Fitting a nanobody to molybdopterin-guanine dinucleotide biosynthesis protein A

How can one binder cover exposed aromatic rings while also satisfying the charged and polar groups beside them? Burying a ring generally pays, whereas burying an unpartnered charge is costly. That is the problem posed by this site on molybdopterin-guanine dinucleotide biosynthesis protein A from Chloroflexales. All structures here are computed, and outcomes reflect predicted interface quality rather than measured affinity.

Target sequence: MFARVQSVEPSDGQRVRVVFTTGEEREIDLSPYIATGPIFALVRTDPAFFRTVFVDGGTVAWPNGADIDPDVLYHGRTPPWAEATLYTEESRSR

Starting nanobody: DVQLQASGGGSVQAGGSLRLSCVASQNFSDFSITGWYRQVPGSQRERVALIWKDSLFYAGSVEGRFTISRDNAKNSIYLQMNNLKPEDSAVYYCRALDTSDYWGQGTQVTVSS

Backbone model:
């Protein structure tokens, strides 16, 4: 299945409320997805910047070009660009 | 309701310059995110340059060549495009985002090699 984001609203902390094009609505903790990587530095360290999150081409995005693949959010998968960095972390649970 | 009107597109040779304008029916400072996107046929619109508060953000492919600016007195944002390349050819759209998402109609930029 190929999921895209229809709307995104910032919630408490580093959480967002997303509506997918499937009609499904979820509140998702983004902290695992923004924890590493230089492009996410401002997103994770500046709460006002985190709250600028918006839908860009069906993705969850920020003005500096940081984005999260909606299919990753929909299925809870590790982002492809983060796999080498996060692979040794043992931090994810299912 | 917000209306955005983009203009200033045209044809230039590689290395040339163009200045795009986008006029809004209300002040651009009322929006949290404003800026420019571009689209070639068959692709998604891609971010070119965005303004958030006093911060400017550029796509890597245009950084150093393009400059976004805002003139609140004229309810306008601009994109100064220098050292244009054939890969910059696209329809350019302005966007204004607050709780609602507004797009201009687009203006064609064509760069000949």
């Amino acid at each position: 299945m190929f999921a895209r984001v229809q709307s995104v609203e910032p919630s408490d902390g580093q959480r967002v409320r997303v509506v997918f094009t499937t009609g499904e609505e979820r509140e998702i903790d983004l902290s695992p997805y923004i924890a590493t990587g230089p492009i996410f530095a401002l997103v994770r360290t500046d709460p006002a910047f985190f709250r600028t999150v918006f839908v860009d081409g069906g993705t969850v995005a920020w003005p500096n070009g940081a984005d999260i693949d909606p299919d990753v959010l929909y299925h809870g998968r590790t982002p492809p660009w983060a796999e080498a960095t996060l692979y040794t972390e043992e931090s994810r649970s299912r | 309701d917000v209306q955005l009107q983009a203009s200033g597109g045209g044809s230039v040779q590689a290395g040339g310059s163009l200045r795009l304008s986008c006029v809004a029916s209300q002040n651009f400072s009322d929006f949290s995110i404003t800026g420019w996107y571009r689209q070639v046929p068959g692709s998604q619109r891609e971010r070119v340059a965005l303004i958030w508060k006093d911060s400017l953000f550029y796509a890597g492919s245009v950084e150093g060549r393009f400059t976004i600016s805002r003139d609140n007195a004229k309810n306008s944002i601009y994109l100064q495009m220098n050292n244009l390349k054939p890969e910059d050819s696209a329809v350019y759209y302005c966007r204004a985002l607050d709780t609602s998402d507004y797009w201009g109609q687009g203006t064609q930029v064509t760069v000949s090699s």

Numbering runs sequentially along each chain, without an antibody scheme. The target presents Ala48, Phe49 and Thr52 on a helix, Phe54, Val55 and Asp56 on a strand, and Pro63 and Asn64 on a loop. Every substitution is made in the binder, and each mutant is compared with the template, the best design so far.

Problem: Is the nanobody a worse binder after Leu97→Phe in CDR3?

Solution: Yes, it is predicted to bind far worse. Leu97 rests against the target's Phe54, whereas the mutant cannot be placed reliably. The larger, rigid ring may not fit there.

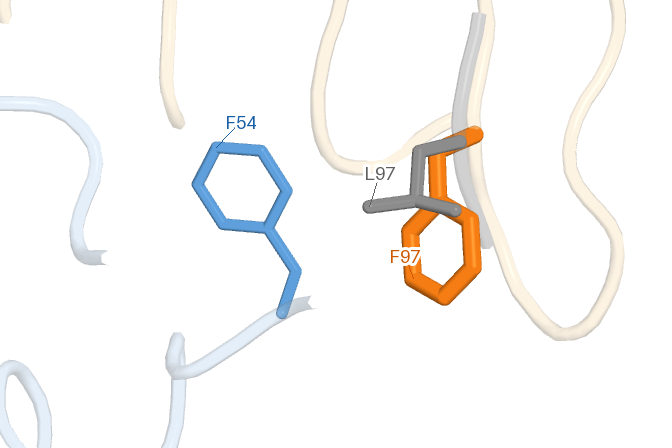
Leu97→Phe, overlaid on the template's pose near target Phe54, with the old side chain gray, the new one orange and target residues blue. Here and below, any dashes link polar atoms that lie close in one sampled model; the text counts only contacts that most of the models share.

Problem: Does Ile33→Trp in CDR1 reduce affinity?

Solution: Yes, predicted affinity drops sharply. Ile33 lies against the target's Phe54 and Pro63, and with tryptophan no dependable binding arrangement emerges. An indole is probably too bulky for that space.

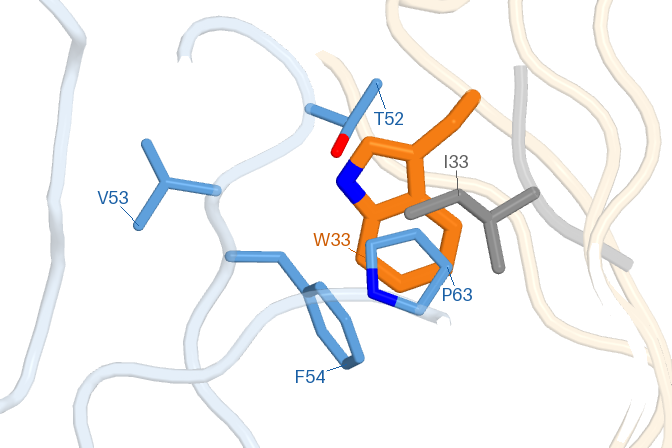
Ile33→Trp with target Thr52, Val53, Phe54 and Pro63.

Problem: Is binding better after Leu97→Ile in CDR3, or not?

Solution: Better, the prediction says, and this mutant becomes the template. Both isomers touch the target's Phe54, so contacts alone do not explain the gain. Isoleucine branches nearer the backbone and may fit more snugly without phenylalanine's bulk.

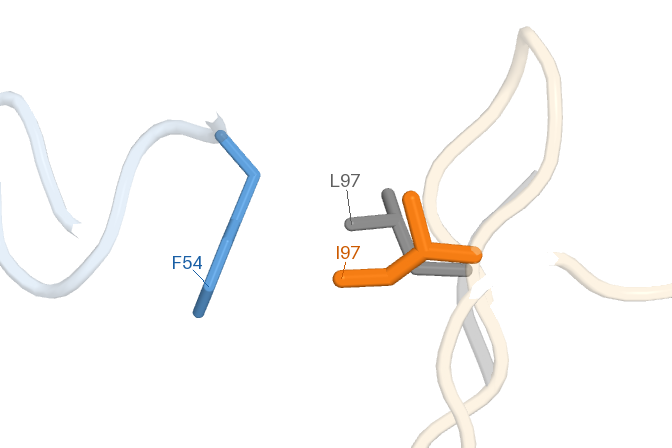
Leu97→Ile beside target Phe54.

Problem: Is Phe57→Pro in CDR2 a gain, a loss or neutral?

Solution: A large predicted loss. Phe57 covers the target's Phe49, Pro63 and Asn64, while the mutant's position is uncertain. Proline removes that aromatic surface and may also distort the backbone.

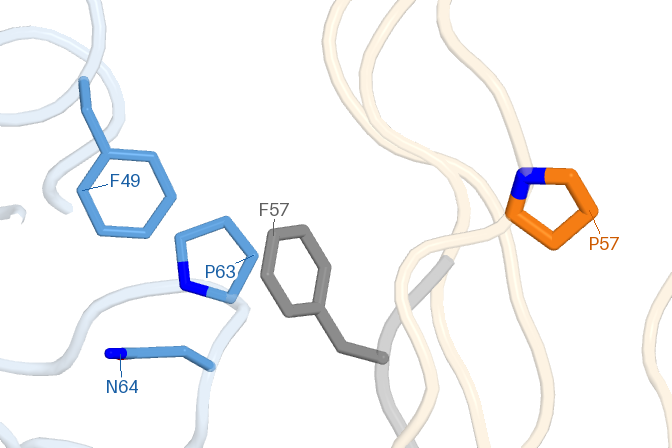
Phe57→Pro, overlaid on the template's pose, with target Phe49, Pro63 and Asn64.

Problem: Is Leu56→Thr in CDR2 harmful or helpful to the complex?

Solution: Neither; it is computed to be roughly neutral. Neither side chain keeps in touch with the target, which probably explains why added polarity matters little. The template retains leucine.

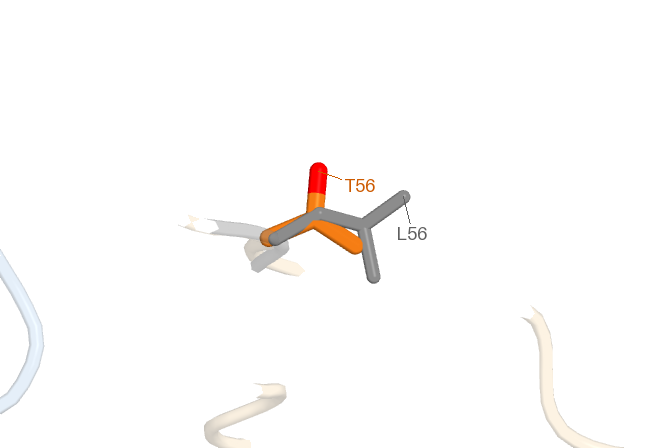
Leu56→Thr, with no target residue close enough to draw.

Problem: Does Trp52→Tyr in CDR2 make a worse binder than the template?

Solution: Yes, modelled binding is much worse. Trp52 sits against the target's Ala48, Phe49 and Thr52, and the tyrosine mutant finds no convincing placement. A single ring may cover too little of this helix.

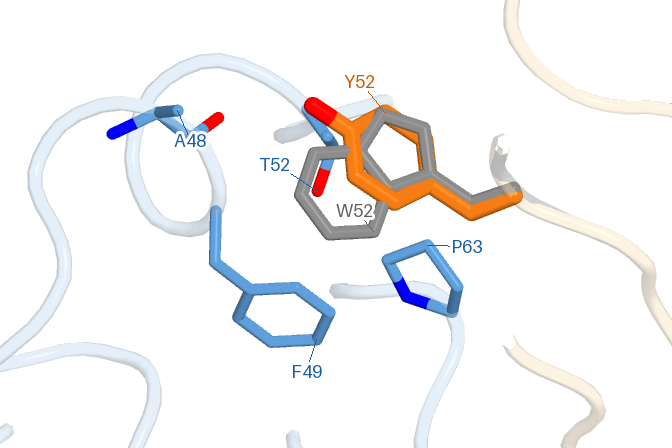
Trp52→Tyr, overlaid on the template's pose, with target Ala48, Phe49, Thr52 and Pro63.

Problem: Does Ser32→Asn in CDR1 lower affinity?

Solution: No, predicted affinity holds steady. Serine makes no lasting contact, and asparagine only grazes the target's Thr52, apparently too lightly to matter. The template is unchanged.

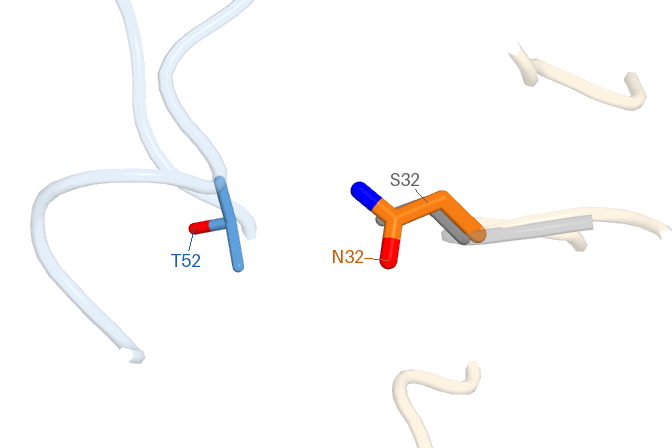
Ser32→Asn near target Thr52.

Problem: Does binding improve after Thr99→Ser in CDR3, or not?

Solution: It is predicted to stay about the same. Neither residue engages the target consistently, so the lost methyl group presumably has little to contribute. Threonine stays.

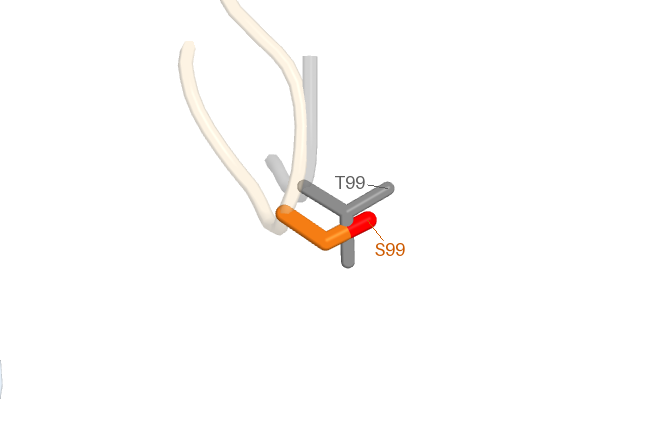
Thr99→Ser, with no target residue near enough to show.

Problem: How would you label Leu50→Ile in CDR2: gain, loss or neutral?

Solution: A predicted loss, and a large one. Both residues meet the target's Pro63, so the contacts offer no explanation. Branching next to the backbone may crowd this position, although the same swap helps at position 97.

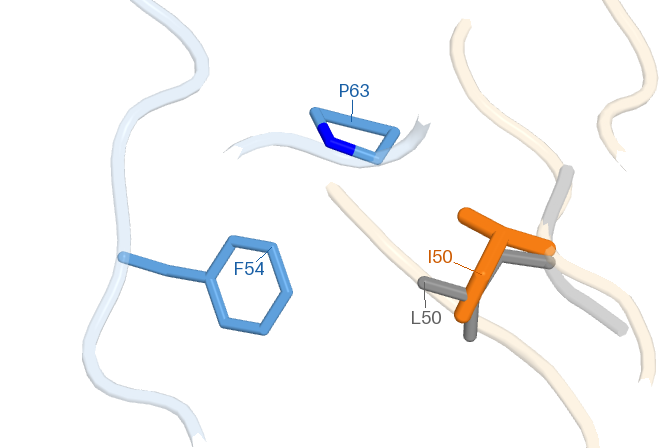
Leu50→Ile with target Phe54 and Pro63.

Problem: Is Ser32→Arg in CDR1 harmful or helpful?

Solution: Neither, as modelled, so serine stays. Unlike serine, arginine hydrogen-bonds to the backbone of the target's Thr52 and Val53. The binder's Leu50 also gains contact with target Phe54, while its Ile33 loses target Thr52. These shifts may cancel, and new hydrogen bonds may merely replace bonds to water.

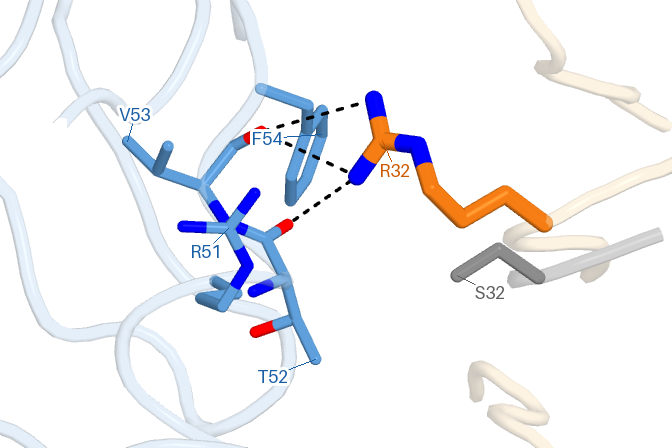
Ser32→Arg with target Arg51, Thr52, Val53 and Phe54.

Problem: Is the nanobody a poorer binder after Phe57→Leu in CDR2?

Solution: Yes, it is expected to bind far worse. Phenylalanine's fit against the target's Phe49, Pro63 and Asn64 gives way to an unresolved pose. Since leucine and proline both fare badly, the broad, flat ring appears to matter beyond simple hydrophobicity.

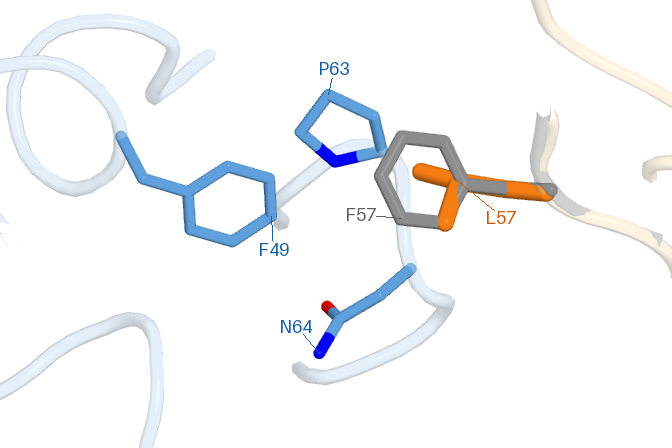
Phe57→Leu, overlaid on the template's pose, with target Phe49, Pro63 and Asn64.

Problem: Does Leu50→Met in CDR2 reduce affinity?

Solution: No, predicted affinity rises, and Met50 joins Ile97 in the template. Methionine keeps leucine's contact with the target's Pro63, and the binder's framework Arg47 now reaches target Gly65. A flexible, unbranched chain may let the surfaces settle together in a way the branched ones do not.

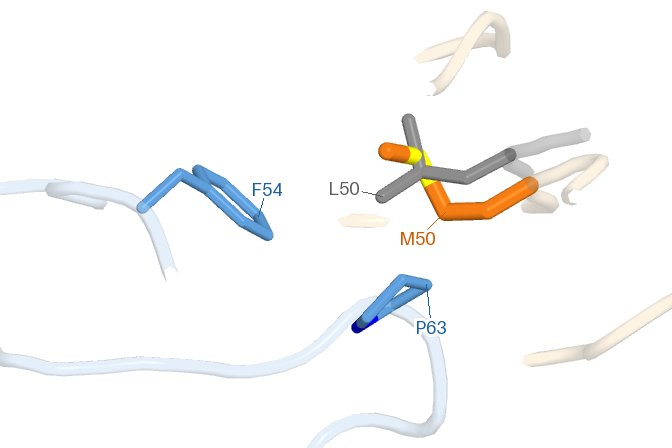
Leu50→Met with target Phe54 and Pro63.

Problem: With Met50 in place, is binding better after Trp52→Tyr, or not?

Solution: Not better; it is predicted to be far worse. Tyrosine keeps the target's Thr52 but gives up Ala48 and Phe49, supporting the inference that this helix needs tryptophan's wider face.

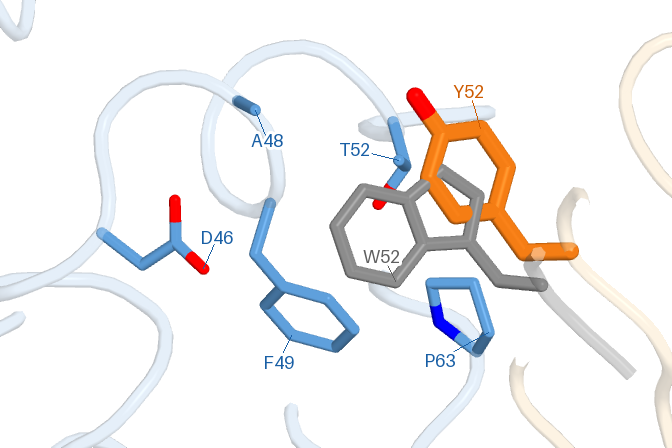
Trp52→Tyr with target Asp46, Ala48, Phe49, Thr52 and Pro63.

Problem: Do Arg95→Tyr and Ile97→Leu, together in CDR3, amount to a gain, a loss or no change?

Solution: A large predicted loss, with no trustworthy pose. In the template both residues touch the target's Phe54, and Arg95 also hydrogen-bonds to the backbone of target Val55 and forms a salt bridge with target Asp56. Tyrosine cannot supply that charge, a plausible cause. However, leucine is already the less favored isomer at 97, and the two effects are not separated.

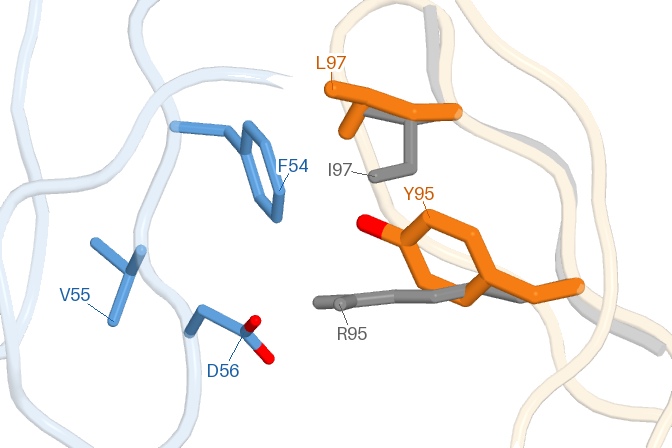
Arg95→Tyr and Ile97→Leu, overlaid on the template's pose, with target Phe54, Val55 and Asp56.

Problem: Is pairing Ser32→Asn in CDR1 with Lys53→Arg in CDR2 harmful or helpful?

Solution: Helpful, by prediction, and both enter the template. Ser32 now brushes the target's Thr52, and Asn32 brushes Arg51 as well. Arg53, like lysine, only skims target Ala48. Such light contacts do not explain the gain. Asn32 alone is neutral on an earlier template, but Arg53 is never tested alone, so the credit belongs to the pair.

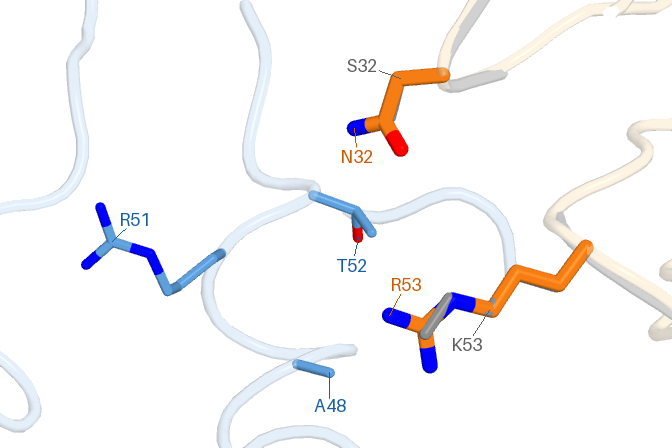
Ser32→Asn and Lys53→Arg with target Ala48, Arg51 and Thr52.

Problem: Does Met50→Trp in CDR2 make a worse binder?

Solution: Yes, far worse in the prediction. Met50 nestles against the target's Pro63, while the mutant has no well-defined placement. Together with the isoleucine result, this suggests a tight space that tolerates neither bulk nor branching near the backbone.

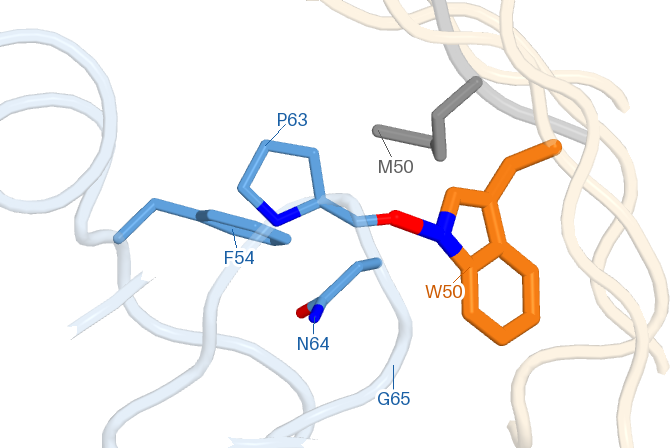
Met50→Trp with target Phe54, Pro63, Asn64 and Gly65.

The best design carries Ser32→Asn, Leu50→Met, Lys53→Arg and Leu97→Ile. It is predicted to bind far better than the starting nanobody, though confidence in its interface is only moderate.

Final nanobody: DVQLQASGGGSVQAGGSLRLSCVASQNFSDFNITGWYRQVPGSQRERVAMIWRDSLFYAGSVEGRFTISRDNAKNSIYLQMNNLKPEDSAVYYCRAIDTSDYWGQGTQVTVSS

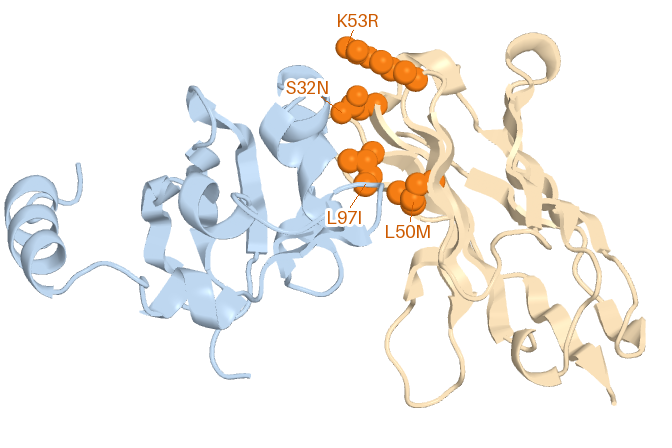
The final complex, with the target pale blue, the binder pale orange and the side chains that differ from the start as orange spheres.

What does this target want? The predictions favor large aromatics over its helical patch: the binder's Trp52 against target Ala48, Phe49 and Thr52, and its Phe57 against target Leu42, Phe49, Pro63 and Asn64. Around the target's Phe54 and Pro63, they favor medium-sized nonpolar side chains, with isoleucine at binder positions 33 and 97 and methionine at 50. The target's Asp56 is met by the binder's positively charged Arg95 and a hydrogen bond from framework Tyr37, though neither is tested alone. At the rim, Asn32 and Arg53 are favored together, while the substitutions at 56 and 99 matter little.

The predictions argue against smaller side chains at binder positions 52 and 57, bulky rings at 33, 50 and 97, isoleucine at 50 and, less certainly, losing the charge at 95.